Designing a minibinder against Aspergillus thioredoxin

How can a small protein grip a surface rich in proline and alanine, whose side chains offer little bulk and no hydrogen bonds? This site on Aspergillus thioredoxin is mostly helical and mixes such residues with methionine, leucine, glutamate and lysine, so a binder must deal with greasy and charged groups side by side.

Target sequence: MAYSLPLDITDRFLCVTSKSEFDTLIESSKVVIIFCTAEWCGPCKAMDPLFYEHAAEYKERSDSMKFVKVDTDDVPELAQELGIRSIPAFLVFENGEKVDSAANPAALKQLVDWAAGQLE

Starting binder, 67 residues: SLKEELMAFIEAKLDELEKNGVITKEKREYLRKFYREVFKETSSKETMFEVLKAFMEAAEEYVKENQ

Modelled complex:
């Protein structure tokens, strides 16, 4: 079976293009996990498919747990506000507040598992 | 296992890139650990092949940047 979610995460809830869109998202969703990336970032390219795999795992909870991507070159004011110093970077927001971050595959897994636990 | 086979391929390519002066020994070690960690956390074959594709694209860019 060739089931997959799109690797192109340009779906409005998977790709944030403005600070106001981001603010609306974190205010309206119980959990938001943000992947901070840029086109020039080789390690970020490798994290794309892993991030997508995590998102697909929780597809049925997408009303309360959002996986989103932000390009730090396209939305630099948001990257600055989030304090992004290096990429790849992953942040989790719970009820509108930043509660944790990760920068590698193992830490991302732990962050996602924790976030999913908040929905229970 | 597929993970072991793909990682062995990536490690061999990284060794080649370092041997040819495209990447430093330090970068080779960083990337080796990074991709090993990615595959450790990957669960589907489709995702594993997408990671390999992303690696090959990044490797091509390293070569271009070193020219």
């Amino acid at each position: 079976m060739a089931y997959s979610l799109p690797l192109d995460i340009t779906d409005r809830f998977l790709c944030v293009t403005s600070k106001s869109e981001f603010d609306t998202l974190i205010e309206s969703s119980k959990v938001v996990i943000i992947f901070c990336t840029a086109e020039w970032c080789g390690p970020c390219k490798a994290m794309d498919p892993l991030f997508y795999e995590h998102a697909a795992e929780y597809k049925e909870r997408s009303d309360s747990m959002k996986f989103v991507k932000v390009d730090t070159d396209d939305v630099p004011e948001l990257a600055q506000e989030l304090g992004i110093r290096s990429i790849p970077a992953f942040l989790v927001f719970e009820n509108g507040e930043k509660v944790d971050s990760a920068a590698n595959p193992a830490a991302l897994k732990q962050l996602v598992d924790w976030a999913a636990g908040q929905l229970e | 296992s597929l993970k072991e086979e793909l990682m062995a391929f990536i490690e061999a390519k990284l060794d080649e890139l370092e041997k040819n002066g495209v990447i430093t020994k330090e970068k080779r070690e960083y990337l080796r650990k990074f991709y090993r960690e990615v595959f450790k956390e990957t669960s589907s074959k489709e995702t594993m092949f997408e990671v390999l594709k992303a690696f090959m694209e990044a490797a091509e860019e390293y070569v271009k940047e070193n020219q």

Every structure here is computed, and every effect on binding is a judgment of the modelled interface rather than a measurement. Each design alters the current lead, the best binder so far, which at first is the starting sequence.

1. Q: Is the Y30K+F34Y design worse at binding than the current lead? A: Yes, it is predicted to be far worse, and it is dropped. On the binder's second helix, Tyr30 rests against target Pro43, while Phe34 covers target Pro43, Ala46 and Met47. The altered binder cannot be placed reliably. A charge and a hydroxyl may suit this nonpolar patch poorly, though neither change can be blamed alone.

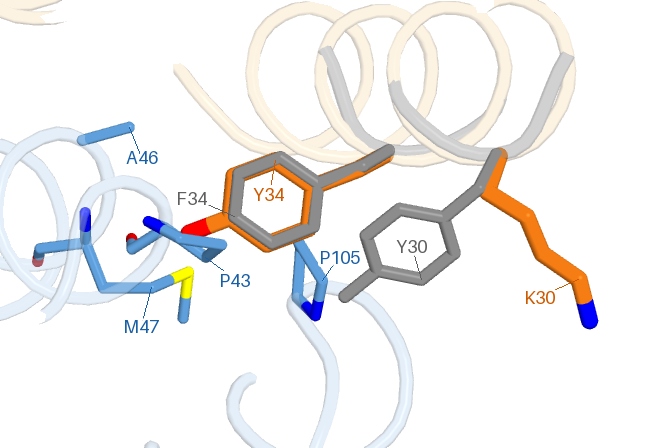
Y30K+F34Y is overlaid on the earlier pose, with old side chains gray, new ones orange, and target Pro43, Ala46, Met47 and Pro105 blue. In every panel, a dashed line is a polar contact in that particular model; a bond that most other predictions lack is treated as absent in the text.

2. Q: At a best estimate, does E37V+T47E strengthen, weaken or preserve binding? A: It weakens it greatly, by this estimate, so the lead stays. Binder Glu37 lies against target Pro105, and binder Thr47, on the third helix, meets target Pro49 and hydrogen-bonds to target Glu53. No dependable pose emerges after the changes. A glutamate facing Glu53 could be repelled, but its effect is not separated from that of E37V.

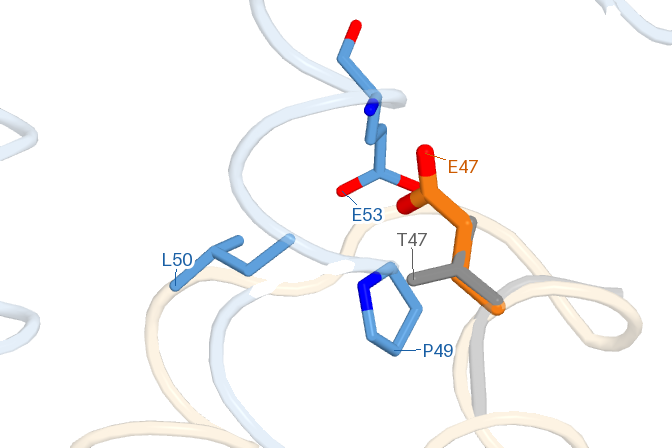
T47E is overlaid on the earlier pose beside target Pro49, Leu50 and Glu53.

3. Q: Should V38L be avoided? A: No, it boosts predicted binding and becomes the current lead. On the second helix, binder Val38 reaches target Pro105. Leucine keeps that contact and extends to target Ala46 and Leu50, while binder Ala54 shifts from target Lys45 to Ala46. The longer side chain probably fills nonpolar space between the target's helices that valine leaves open.

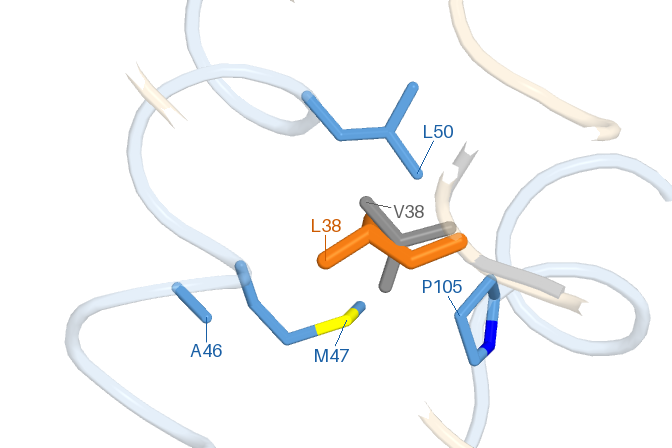
V38L is shown with target Ala46, Met47, Leu50 and Pro105.

4. Q: Is E46D predicted to improve on the current lead? A: No, the two come out roughly equal, and Glu46 stays. This binder residue, on the third helix, has no lasting contact with the target as either glutamate or aspartate. Shortening it while keeping its charge seems to matter little.

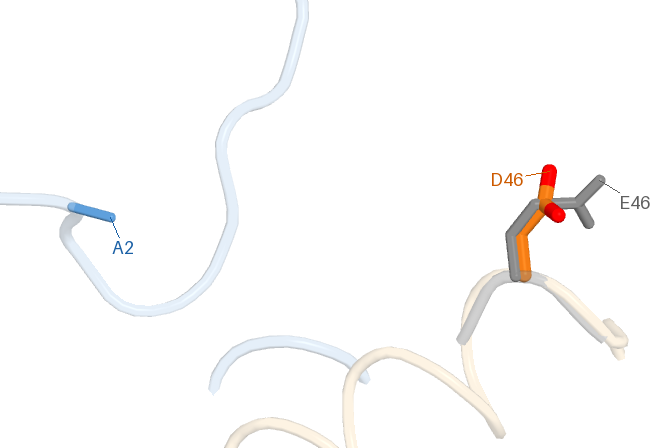
E46D is shown with target Ala2.

5. Q: Hypothetically, would A58R make binding worse or better? A: Much worse, in the prediction, and it is discarded. Binder Ala58, on the third helix, only grazes target Gly42. Arginine reaches target Pro43, but binder Phe34 loses target Pro105 and binder Ala54 loses target Ala46. The long, charged side chain may push the binder away from more useful packing.

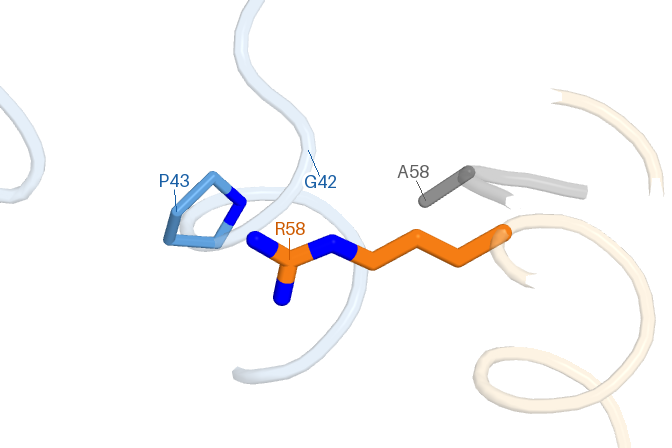
A58R is shown with target Gly42 and Pro43.

6. Q: Does the T47F design bind less well than the current lead? A: Yes, it is expected to bind far less well, and it is set aside. Binder Thr47 sits against target Pro49 and Glu53, hydrogen-bonding to the latter. With phenylalanine, the binder's placement becomes uncertain. The ring cannot supply that hydrogen bond and is probably too bulky for the space.

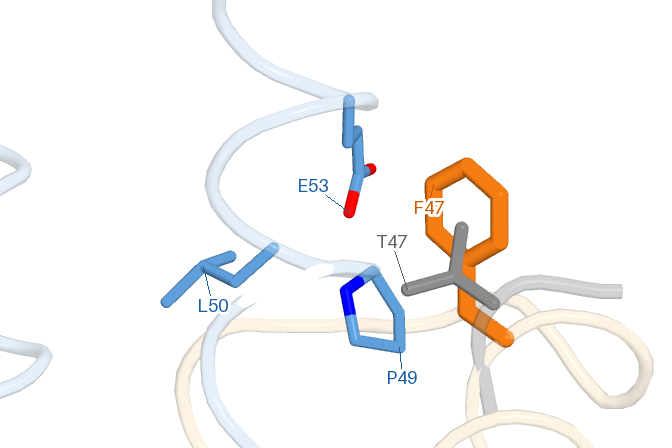
T47F is shown with target Pro49, Leu50 and Glu53.

7. Q: Is L38V+V51A estimated to strengthen, weaken or preserve binding? A: To weaken it, so the lead is unchanged. Back as valine, binder residue 38 keeps target Pro105 but gives up Ala46 and Leu50. On the third helix, binder Val51 presses on target Pro49, whereas alanine only skims target Ala46 and Pro49. Other contacts rearrange: binder Phe34 trades target Ala46 for Pro88, binder Ala54 picks up target Lys45, and binder Thr42 replaces Ser44 in hydrogen bonding to target Glu53. Thinner nonpolar packing is the likely cost of the pair.

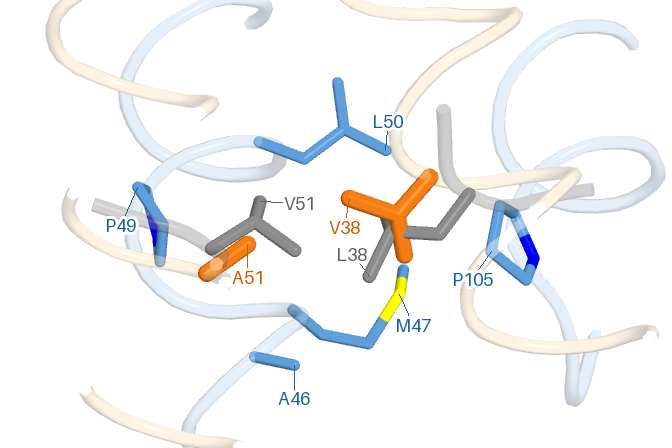
L38V+V51A is shown with target Ala46, Met47, Pro49, Leu50 and Pro105.

8. Q: Is E46L a change to avoid? A: Yes, modelled binding drops, and it is not kept. Neither glutamate nor leucine at binder position 46 engages the target steadily, and binder Thr42 even gains contact with target Leu50. The contacts do not explain the loss. Since aspartate is tolerated, the position may prefer a polar or acidic side chain.

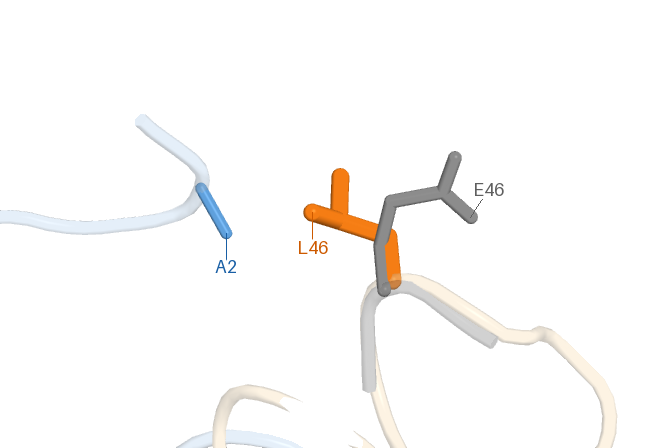
E46L is shown with target Ala2.

9. Q: Is S43K expected to be an improvement on the current lead? A: Yes, it is a predicted improvement and takes over as lead. Binder Ser43, in the loop between the second and third helices, makes a backbone hydrogen bond with target Glu53. Lysine preserves it, lies along Glu53 and forms a salt bridge with target Glu57. Its length and positive charge appear well matched to this acidic edge of the site.

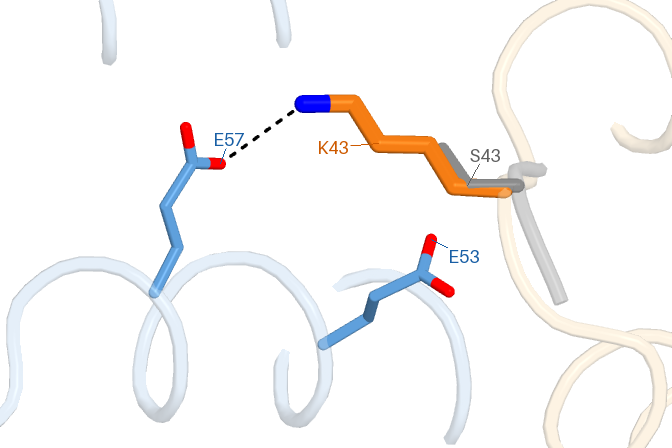
S43K is shown with target Glu53 and Glu57.

10. Q: Would Y35L+T42M make this a worse binder or a better one? A: Far worse, as computed, and both changes are dropped. Binder Tyr35, on the second helix, covers target Ala46, which leucine hardly reaches. In the loop, binder Thr42 brushes target Leu50 and Glu53, while methionine settles against target Pro49 and Leu50. Meanwhile target Glu53 loses its packing with binder Lys43 and a hydrogen bond with binder Ser44, and binder Ala54 leaves target Ala46. Methionine may displace the loop, but losing the tyrosine could matter as much.

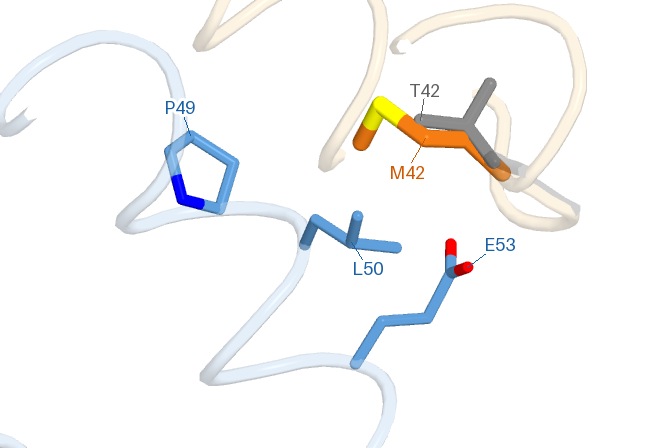
T42M is shown with target Pro49, Leu50 and Glu53.

11. Q: Is E46L+A54I worse at binding than the current lead? A: Yes, worse by prediction, so the lead holds. On the third helix, binder Ala54 meets target Ala46, and isoleucine spreads to target Lys45 and Pro49 too. Binder residue 46 still has no steady partner. Because E46L is already unfavorable alone, isoleucine may be blameless, but its wider contact does not rescue the pair.

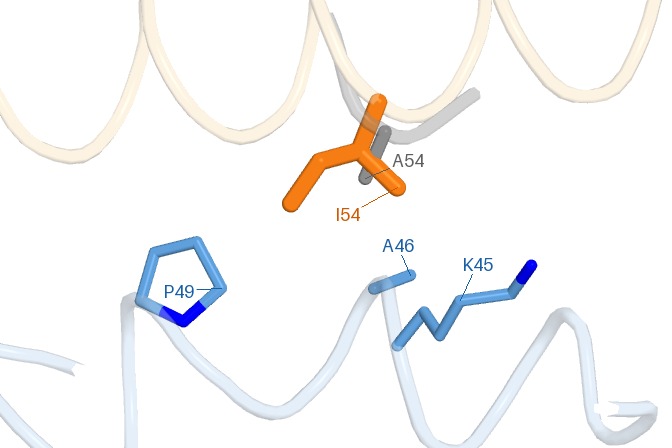
A54I is shown with target Lys45, Ala46 and Pro49.

12. Q: What is the best estimate for E37Q: stronger, weaker or preserved binding? A: Preserved, by this estimate, and the lead keeps Glu37. Glutamate and glutamine at this binder position both lean on target Pro105. That contact seems to depend more on their shared shape than on charge.

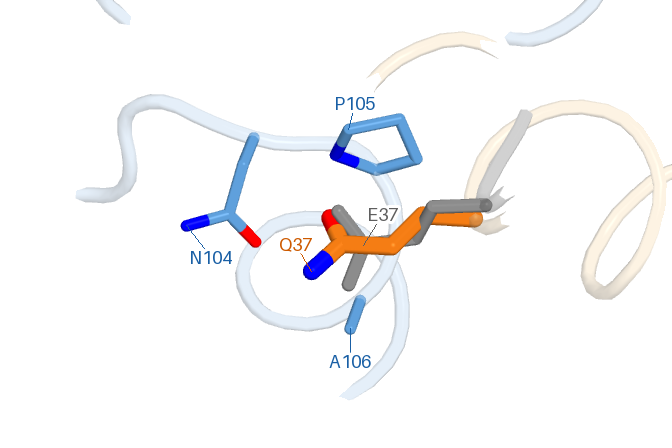
E37Q is shown with target Asn104, Pro105 and Ala106.

13. Q: Should E37F+E46P be avoided? A: Yes, predicted binding falls sharply, and the design is abandoned. In the lead, binder Glu37 meets target Pro105 and binder Glu46 has no regular partner. The changed binder finds no trustworthy placement. The ring might crowd the target near Pro105, or proline, lacking a backbone NH, might disturb the third helix.

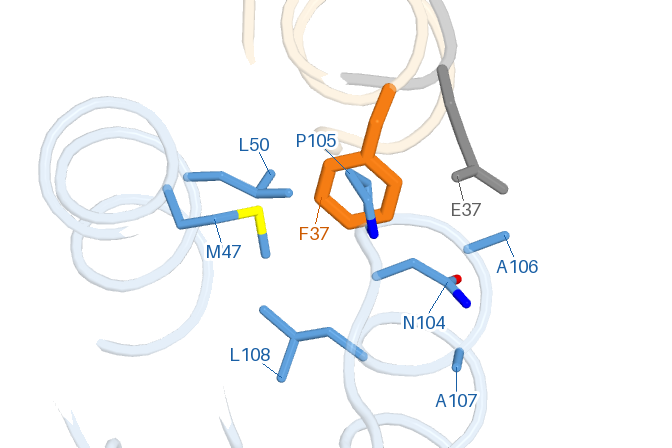
E37F is overlaid on the earlier pose near target Met47, Leu50, Asn104, Pro105 and Ala106.

14. Q: Is I10V+T47S predicted to improve on the current lead? A: Yes, it is computed to be better, and both changes carry forward. Binder position 10, on the first helix, has no steady target contact before or after. At binder position 47, serine gives up threonine's contact with target Pro49 but still touches and hydrogen-bonds to target Glu53. Binder Glu37 gains a hydrogen bond to the backbone of target Ala106, binder Phe34 trades target Ala46 for Pro88, and binder Lys43 stops lying along Glu53. The smaller side chains may let the binder settle differently, though neither earns the credit alone.

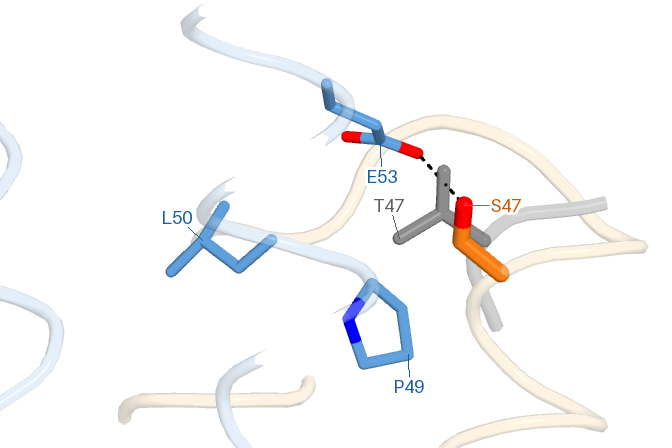
T47S is shown with target Pro49, Leu50 and Glu53.

15. Q: Hypothetically, would A8S+T42A leave binding worse or better? A: Worse, as modelled, so neither is kept. Binder position 8, on the first helix, has no lasting target contact either way. Binder residue 42 skims target Leu50 and Glu53 as threonine or alanine, and binder Lys43 regains its packing against Glu53. These contacts offer no clear reason for the decline.

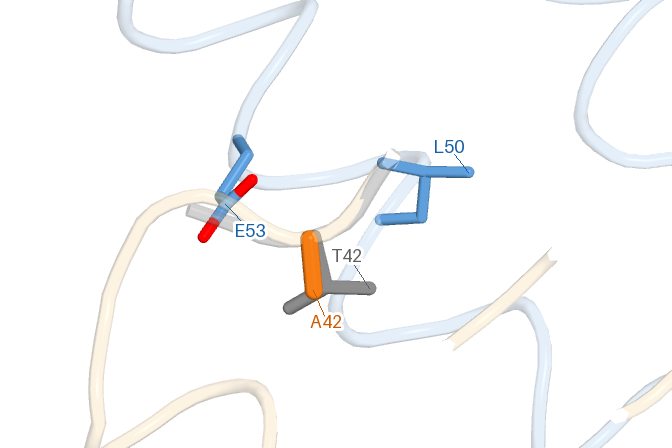
T42A is shown with target Leu50 and Glu53.

16. Q: Is T42A alone worse at binding than the current lead? A: Yes, it is predicted to be worse, and Thr42 stays. Again binder residue 42 only brushes target Leu50 and Glu53, and binder Lys43 returns to lie along Glu53. The loss therefore does not require A8S. Threonine may help shape the loop, a role that target contacts would not reveal.

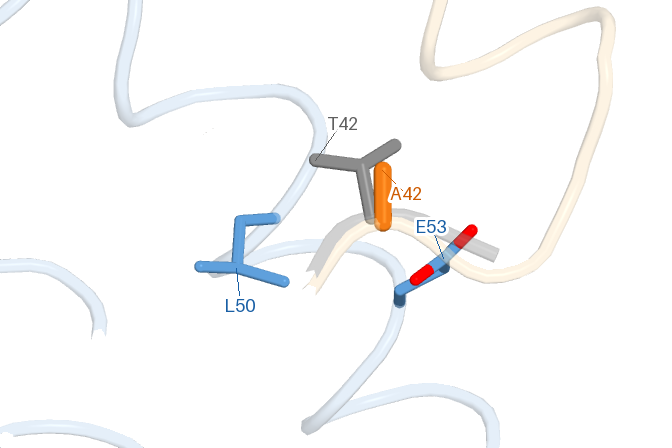
T42A is drawn beside target Leu50 and Glu53.

17. Q: At a best estimate, does E50L strengthen, weaken or preserve binding? A: It preserves it, by this estimate, and is not adopted. On the third helix, binder residue 50 rests on target Pro49 as either glutamate or leucine. The carbon portion of glutamate may already supply the packing available there.

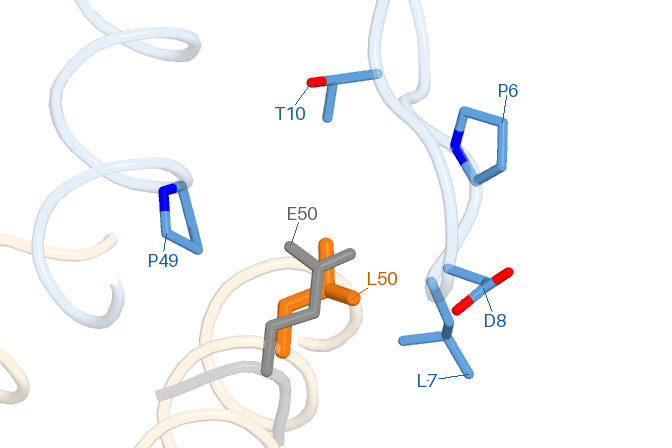
E50L is shown with target Pro6, Leu7, Asp8, Thr10 and Pro49.

The best binder overall is design 14, which carries I10V+V38L+S43K+T47S. It is predicted to bind far better than the starting sequence, and its interface is modelled with confidence.

Final sequence: SLKEELMAFVEAKLDELEKNGVITKEKREYLRKFYRELFKETKSKESMFEVLKAFMEAAEEYVKENQ

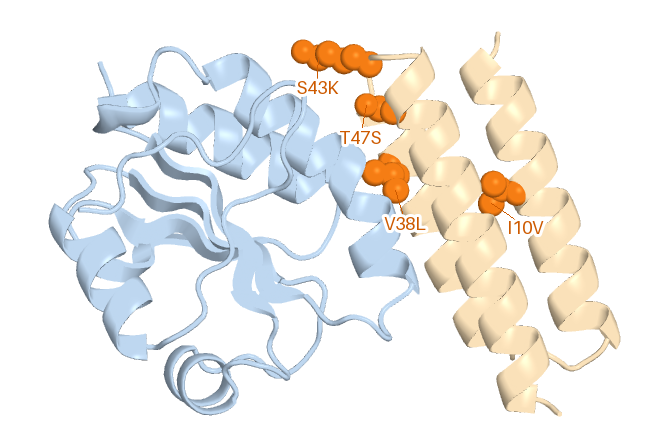
The whole final complex shows the target in pale blue and the binder in pale orange, with side chains that differ from the start as orange spheres.

Against this target, the predictions favor a nonpolar center on the binder's second helix. Binder Phe34 covers target Pro43, Met47, Pro88 and Pro105, binder Tyr35 covers target Ala46, and leucine at binder position 38 spans target Ala46, Met47, Leu50 and Pro105 better than valine. Binder Glu37 and Glu41 add contact around target Pro105, with glutamine tolerated at 37. From the third helix, binder Val51 and either glutamate or leucine at 50 meet target Pro49, while binder Ala54 meets target Ala46.

At the acidic edge, the predictions favor lysine at binder position 43 to pair with target Glu57, and small hydroxyl side chains at binder positions 44 and 47 to hydrogen-bond with target Glu53. On the binder, they argue against phenylalanine at 47, arginine at 58, alanine in place of Thr42 and leucine in place of an acidic residue at 46. Added bulk is favored where it fills nonpolar space while leaving the surrounding packing and the bonds to target Glu53 in place.